Scientist: The target is a PTS EIIA type-4 domain-containing protein from Olsenella, possibly just one domain of it: MQLILASHGPLAEAFLQSAELITGMRPSSCHVLTMAMETSQEEVVRELDELFSHFALDEDVLALTDVFGGSITNILVEYSVEHPMRIVAGASFPMVLEALLSMPSKCTDGFVDGLMKVGRDGVVDVRRRITELGGEGEI

The starting binder is this nanobody: QVQLVESGGGLVQPGGSLRLSCAASRSILSAIYVGWYRQAPGKERESVASHDFSGTINYADSVKGRFTISRDNAKNTVYLQMNSLKPEDTAVYYCTTLSFSEFQLSWGQGTQVTVSS

In silico complex, binder last:
């Protein structure tokens, strides 16, 4: 499986650098795609063409993106018409960590559902969570 | 950092079973991730089984239905039950944890599993 972290600005690179600090991992199968202020859609497509030229034809590709409906996500959706890949928007740091720690050979529906659950369950009102624990440290 | 010590590896025939243990130096109750990895000679380390950040259990496709991860929080121990072992399961097995308080993966030294006739 190939993993693409995509964002407007430096978020995807920051996710990867922070995940590397924690895990010690920076796999060659994980890639960063950044759309800066001056970045054209054509430049993004050229970068995607370069990445995909190195992938095996039947290899699964997963993209984790910053926001649904954002420019980088929309470019990836359009690109996926001719270049199959799975796209999950609204990526969080727990989702990036889980993807890097798992790195399965196949990007199954079960894996994607698991990542989405990690993203949802990783959003916690800390005050409320601490109150529920009563100071016992269940987390 | 928590210290992790794997044990329970050894030589086993194909179709046999082993139970790996991973003893932690302090409570694993607060671990936000617990995983088993393996590394065969000349290959990259791969995930085998985990409790992910949601507490969901995941298995590599190659071990589904044969391996079971579990934990005993009272004993600060993580287990990997390995059934129907194959020669392809031959590797050094490592456990890892990430706790809320340490914010870095802790790794054990590994235990050798050899599956051969």
């Amino acid at each position: 499986m190939q993993l693409i972290l995509a964002s407007h600005g430096p978020l995807a690179e920051a996710f990867l650098q922070s995940a590397e600090l924690i895990t010690g991992m920076r796999p060659s199968s994980c890639h960063v795609l950044t759309m800066a202020m001056e970045t054209s859609q054509e430049e993004v497509v050229r970068e995607l063409d370069e990445l995909f030229s190195h992938f095996a034809l039947d290899e699964d590709v997963l993209a984790l993106t910053d926001v649904f409906g954002g420019s980088i996500t929309n470019i990836l959706v359009e690109y996926s018409v001719e270049h199959p890949m799975r796209i999950v928007a609204g990526a969080s740091f727990p989702m990036v960590l889980e993807a890097l720690l798992s790195m399965p050979s196949k990007c199954t529906d079960g894996f994607v559902d698991g990542l989405m659950k990690v993203g949802r369950d990783g959003v916690v009102d800390v005050r409320r969570r601490i109150t529920e624990l009563g100071g016992e440290g269940e987390i | 950092q928590v210290q992790l010590v794997e044990s329970g590896g050894g030589l086993v025939q194909p179709g046999g079973s082993l139970r790996l243990s991973c003893a932690a130096s302090r409570s694993i109750l607060s671990a936000i991730y617990v995983g088993w990895y393996r590394q065969a000679p000349g290959k990259e380390r791969e995930s085998v089984a985990s409790h992910d950040f949601s507490g969901t259990i995941n298995y590599a496709d190659s071990v589904k239905g044969r391996f079971t991860i579990s934990r005993d929080n009272a004993k600060n121990t993580v287990y990997l039950q390995m059934n129907s072992l194959k020669p392809e399961d031959t590797a050094v097995y490592y456990c890892t944890t990430l706790s809320f308080s340490e914010f870095q993966l802790s790794w054990g030294q590994g235990t050798q599993v050899t599956v051969s006739s």

Numbering each chain sequentially, without an antibody scheme, how does it sit?

Colleague: The structures and binding effects here all come from computation, not experiment. CDR2 lies against target helices bearing Leu97 to Leu101 and Lys117 to Asp121, while CDR3 gathers around the target's Ile22. CDR1 and the framework meet the target's Leu101 and Ser102.

Scientist: What about valine in place of Leu105? That CDR3 leucine rests on the target's Thr23 and Leu101, with a backbone hydrogen bond to Ile22.

Colleague: It is predicted to weaken binding, so the starting design remains the current lead. The mutant has no reliable pose, but shorter, beta-branched valine may fall short of those neighbors.

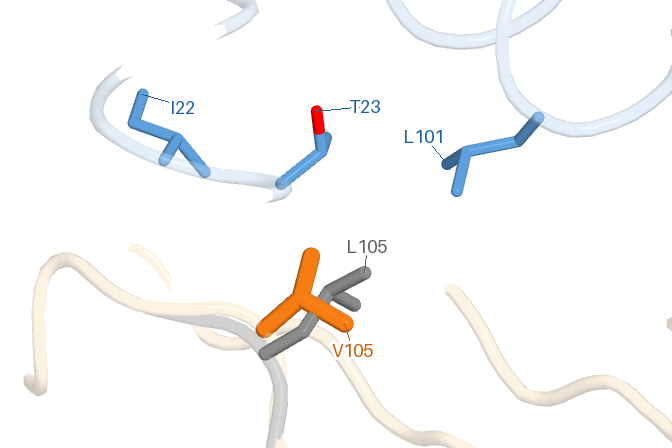
Valine in place of Leu105, with the old side chain gray, the new one orange, and target Ile22, Thr23 and Leu101 blue. Only one of the repeated predictions is pictured each time, with dashes for its possible hydrogen bonds; some don't hold up in repeat predictions, and the text doesn't count them.

Scientist: In CDR2, Ser54 touches and hydrogen-bonds to the target's Lys117, Val118 and Asp121, the first two through their backbones. What does tyrosine in place of Ser54 do?

Colleague: Computed binding goes down sharply. The new contacts are uncertain, though a ring may be too bulky so near the helix.

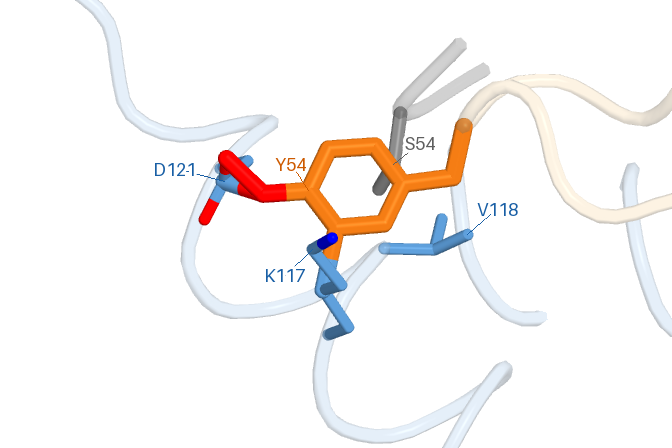
Tyrosine in place of Ser54, with target Lys117, Val118 and Asp121.

Scientist: And methionine in place of Ser54, among those same neighbors?

Colleague: It is strongly disfavored by the calculation, with no dependable placement. Methionine is flexible, but the extra length and missing hydroxyl could both cost it.

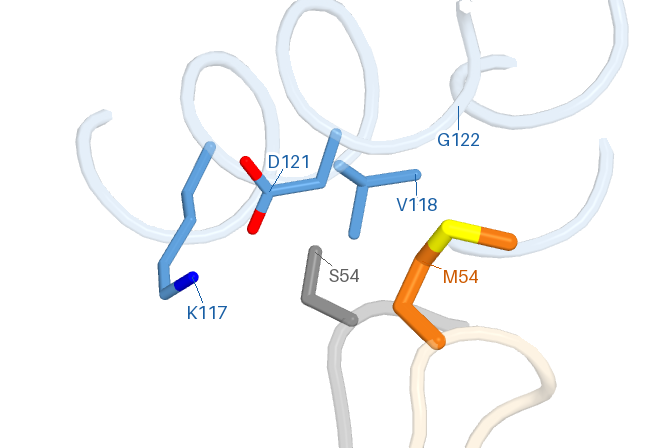
Methionine in place of Ser54, with target Lys117, Val118, Asp121 and Gly122.

Scientist: What about glycine in place of Ser54, removing that side chain?

Colleague: That is also expected to hurt badly, and the pose is unresolved. Crowding cannot explain this one, which suggests that serine's small size and hydrogen bonding matter together.

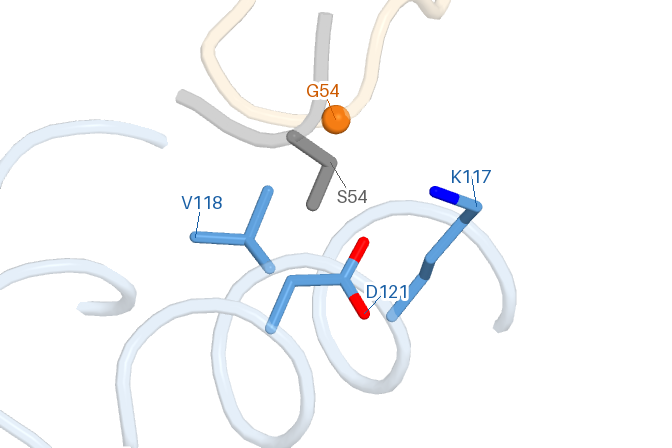
Glycine in place of Ser54, with target Lys117, Val118 and Asp121.

Scientist: The binder's Phe53 contacts the target's Leu97, Glu98, Leu101 and Val118. How does tyrosine in place of Phe53 fare?

Colleague: It is predicted to be deleterious. Without a trustworthy structure, I can only suggest that the added hydroxyl fits poorly in this mostly nonpolar patch.

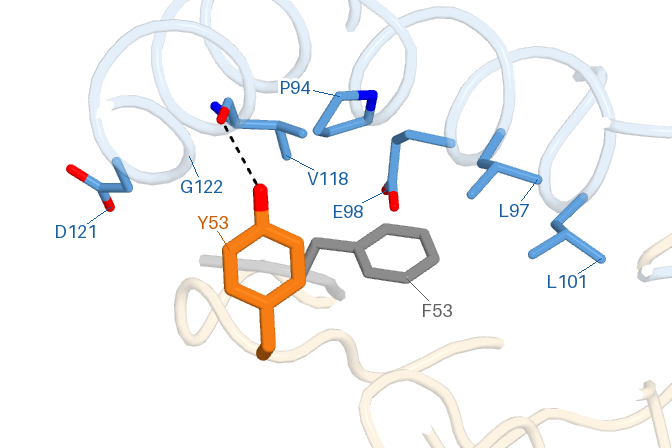
Tyrosine in place of Phe53, with target residues including Leu97, Glu98, Leu101 and Val118.

Scientist: And valine in place of Leu29, a CDR1 residue with no consistent target contact?

Colleague: It is predicted to be neutral and is not kept. Valine makes no lasting contact either, which probably explains the indifference.

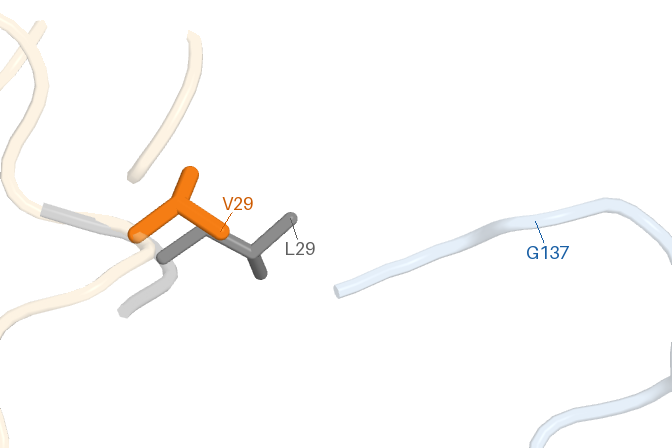
Valine in place of Leu29, with target Gly137.

Scientist: In CDR3, Leu98 leans on the target's Ile22. What happens with asparagine in place of Leu98?

Colleague: Computed binding goes down steeply. No clear pose emerges, but a polar amide is presumably a poor partner for isoleucine's hydrocarbon.

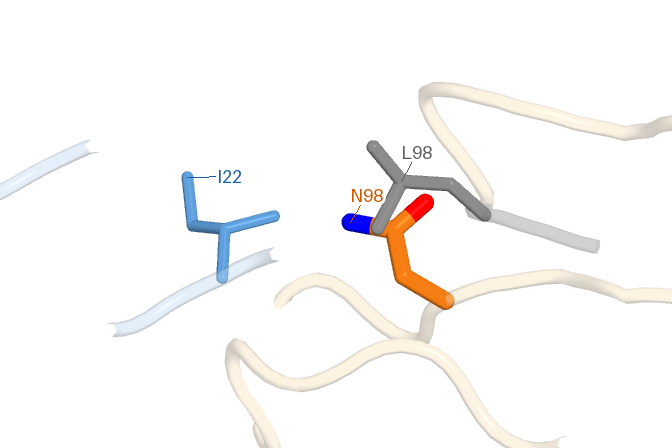
Asparagine in place of Leu98, with target Ile22.

Scientist: How about tyrosine in place of Gln104, which only grazes the target's Leu21 and Ile22?

Colleague: It is predicted to strengthen binding, and this mutant becomes the current lead. Tyrosine brushes the same pair just as lightly. Elsewhere, binder Glu44 gains a hydrogen bond to target Ser28, and binder Ser54 loses its packing against target Val118. The local contacts don't explain the gain.

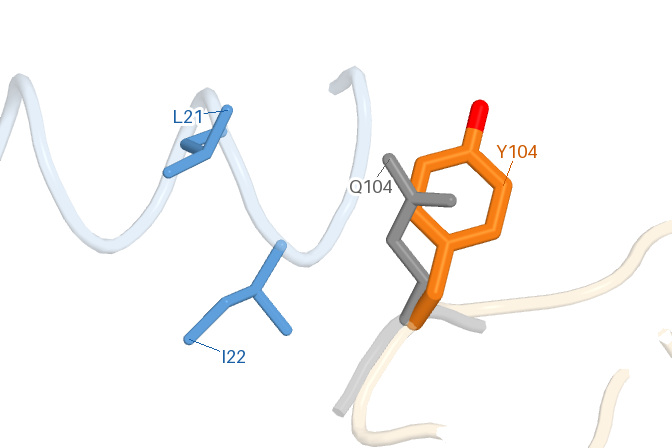
Tyrosine in place of Gln104, with target Leu21 and Ile22.

Scientist: With Tyr104 carried forward, what of histidine in place of Thr56? That CDR2 threonine just reaches the target's Lys117.

Colleague: It is expected to hurt. Its contacts can't be assigned, though a rigid, polar ring might sit awkwardly beside the lysine.

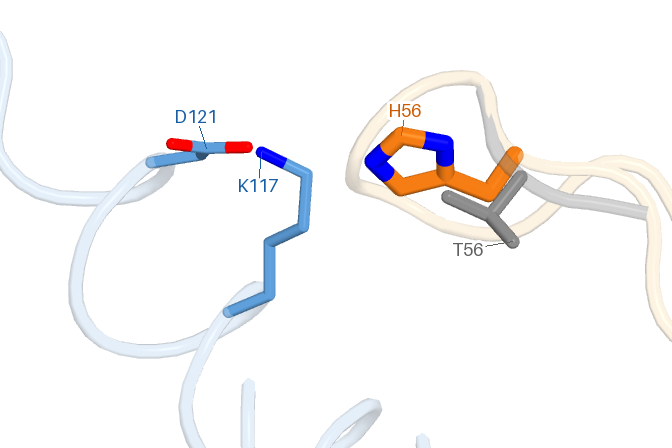
Histidine in place of Thr56, with target Lys117 and Asp121.

Scientist: And tyrosine in place of Ile32, which has no stable target contact in CDR1?

Colleague: Computed binding goes up substantially, so the current lead now carries Tyr32 and Tyr104. The new ring lies against target Leu97, which binder Phe53 gives up while gaining target Val118. Binder Tyr37 shifts its packing from target Leu101 to Met25, binder Ser47 gains a hydrogen bond to target Leu101's backbone, and the binder's Glu44 bond disappears. The ring probably fills a gap and lets the interface resettle.

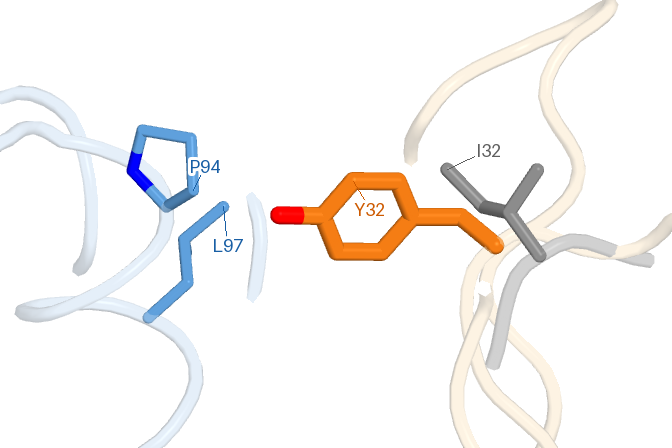
Tyrosine in place of Ile32, with target Pro94 and Leu97.

Scientist: The binder's Thr56 now rests on the target's Gly114. What does isoleucine in place of Thr56 do?

Colleague: Computed binding is about unchanged, so threonine stays. Isoleucine touches target Gly114 and Lys117, and binder Ser54 gains hydrogen bonds to target Lys117 and Asp121. Those extra contacts bring no evident benefit.

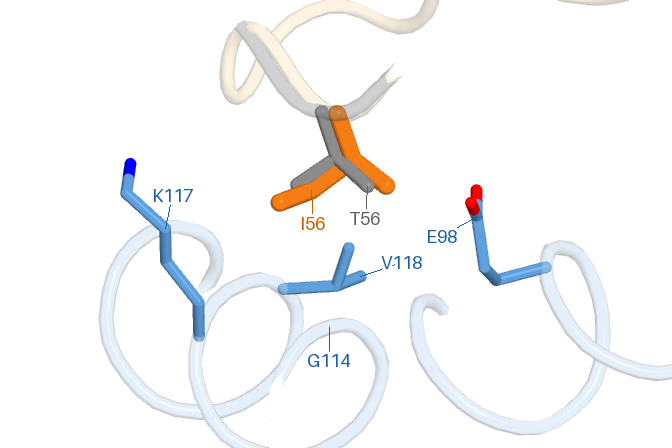
Isoleucine in place of Thr56, with target Glu98, Gly114, Lys117 and Val118.

Scientist: The binder's Asp52 sits near the target's Glu98, both negatively charged. What about leucine in place of Asp52?

Colleague: It is predicted to weaken binding greatly, leaving no credible pose. The contacts don't explain that, since a repulsion is removed. Perhaps aspartate helps shape CDR2, or leucine fits badly.

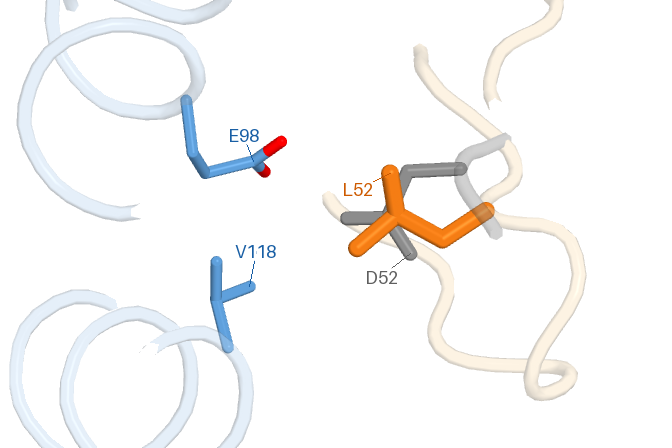
Leucine in place of Asp52, with target Glu98 and Val118.

Scientist: And arginine in place of Ser54? In the current lead, that serine has a backbone hydrogen bond with target Lys117 and touches Val118 and Asp121.

Colleague: It is heavily disfavored by the calculation, and its placement is uncertain. Arginine could in principle pair with the aspartate, but this site seems to need something small that hydrogen-bonds.

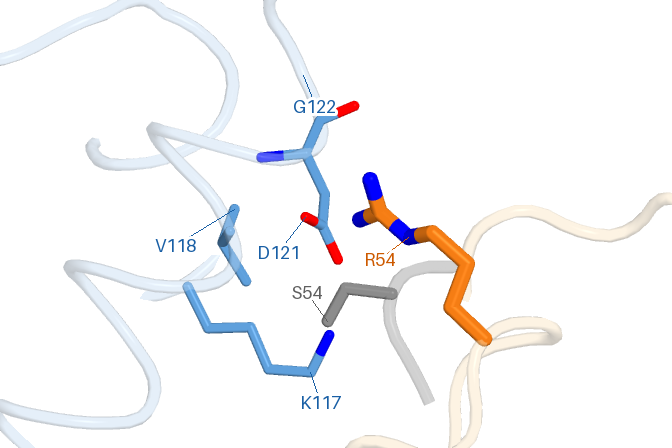
Arginine in place of Ser54, laid onto the earlier design's pose, with target Lys117, Val118, Asp121 and Gly122.

Scientist: In CDR1, Tyr33 covers the target's Leu101. How does lysine in place of Tyr33 fare?

Colleague: It is predicted to be severely deleterious. The geometry is unsettled, but it likely trades a broad packing surface for a charge beside a nonpolar residue.

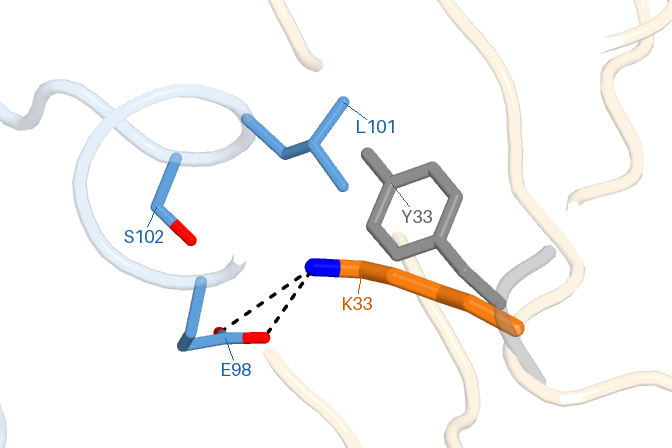
Lysine in place of Tyr33, with target Glu98, Leu101 and Ser102.

Scientist: What about valine in place of Tyr32, whose ring meets the target's Leu97?

Colleague: Computed binding goes down a long way. Valine has no persistent target contact. Binder Phe53 returns to target Leu97 and Glu98, leaving Asp121 and Gly122. Binder Tyr37 regains packing against target Leu101, and binder Ser47 loses its hydrogen bond there. Like the original isoleucine, valine appears too short to bridge the gap.

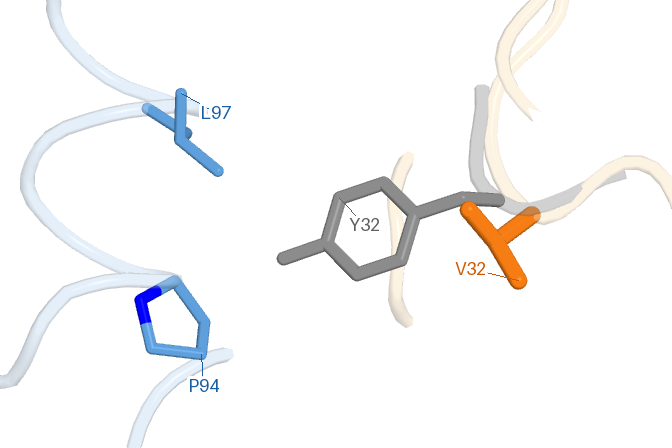
Valine in place of Tyr32, with target Pro94 and Leu97.

Scientist: In CDR3, Phe103 now spans the target's Ile22 and Leu97. And asparagine in place of Phe103?

Colleague: That is expected to hurt considerably. There is no firm pose, but a small amide probably cannot link two hydrophobic side chains as the ring does.

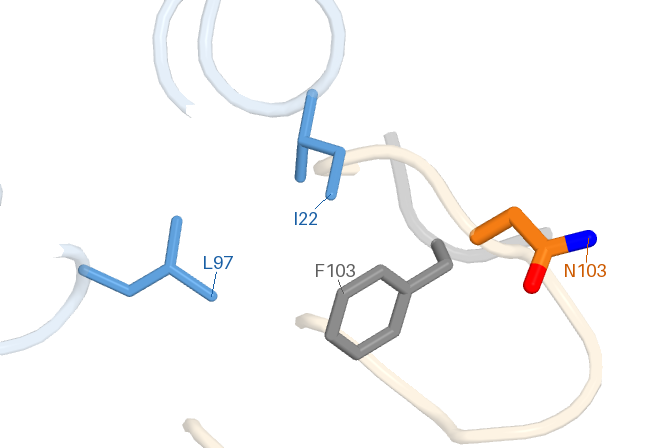
Asparagine in place of Phe103, with target Ile22 and Leu97.

Scientist: What does leucine in place of Thr56 do, where threonine touches the target's Gly114?

Colleague: It is predicted to be neutral, and the current lead stands. Leucine keeps that contact, so the position seems to tolerate aliphatic side chains better than histidine, without rewarding them.

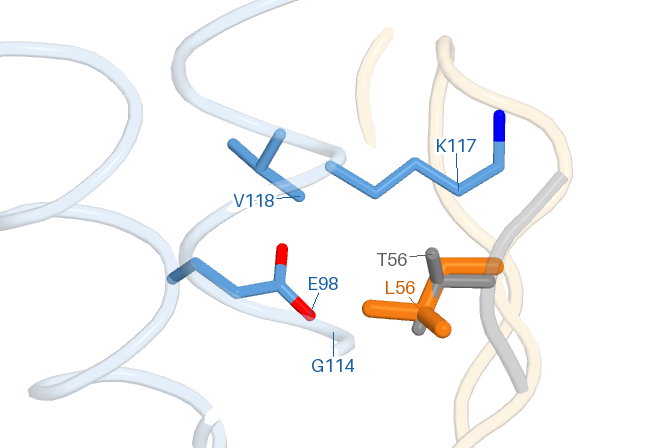
Leucine in place of Thr56, with target Glu98, Gly114, Lys117 and Val118.

Scientist: And tyrosine in place of Leu98, which still sits against the target's Ile22?

Colleague: It is predicted to weaken binding markedly, with no reliable arrangement. Taken with asparagine, this suggests the spot needs both moderate size and nonpolar character.

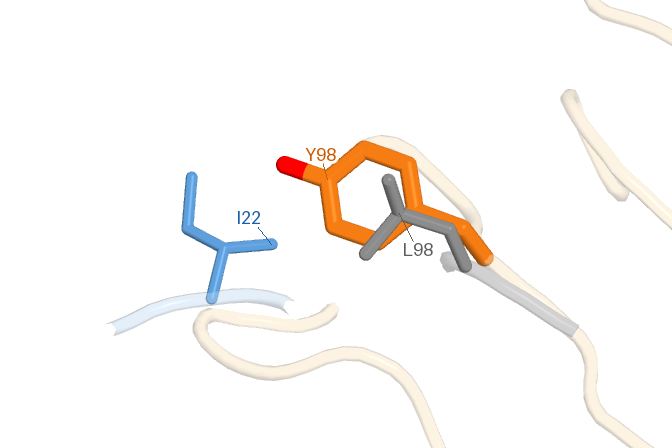
Tyrosine in place of Leu98, with target Ile22.

Scientist: Which design comes out best overall?

Colleague: The one with tyrosine in place of both Ile32 and Gln104: QVQLVESGGGLVQPGGSLRLSCAASRSILSAYYVGWYRQAPGKERESVASHDFSGTINYADSVKGRFTISRDNAKNTVYLQMNSLKPEDTAVYYCTTLSFSEFYLSWGQGTQVTVSS

Its predicted binding is far better than the starting design's, with moderate confidence in the modelled interface.

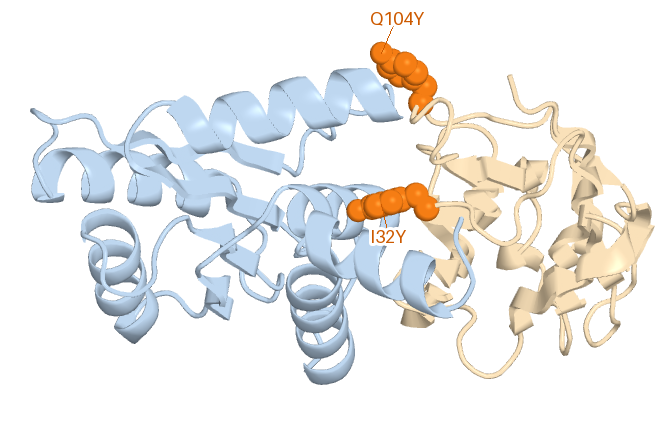
The whole final complex, target pale blue and binder pale orange, with the changed side chains, Tyr32 and Tyr104, as orange spheres.

Scientist: So what does this target want from a binder?

Colleague: The predictions favor aromatic and aliphatic cover for its hydrophobic helix surfaces. That means the binder's Tyr32 on target Leu97, Tyr33 on target Leu101, Phe53 on target Val118, and Phe103 across target Ile22 and Leu97. Leucines suit binder positions 98 and 105, near target Ile22. Binder Tyr104 is favored too, and rests on target Leu21 in the final model.

Among polar binder residues, the predictions favor keeping Ser54 and Asp52, despite the latter's like-charged neighbor. The binder's Tyr37, Ser47, Asn58 and Asp61 supply modelled hydrogen bonds, though no mutant tests them. Binder positions 29 and 56 accept aliphatic swaps without gain. The calculation argues against histidine at 56, shortening the side chains at 32 or 105, adding polarity to the hydrophobic contacts, and replacing Ser54 with something either bulkier or smaller.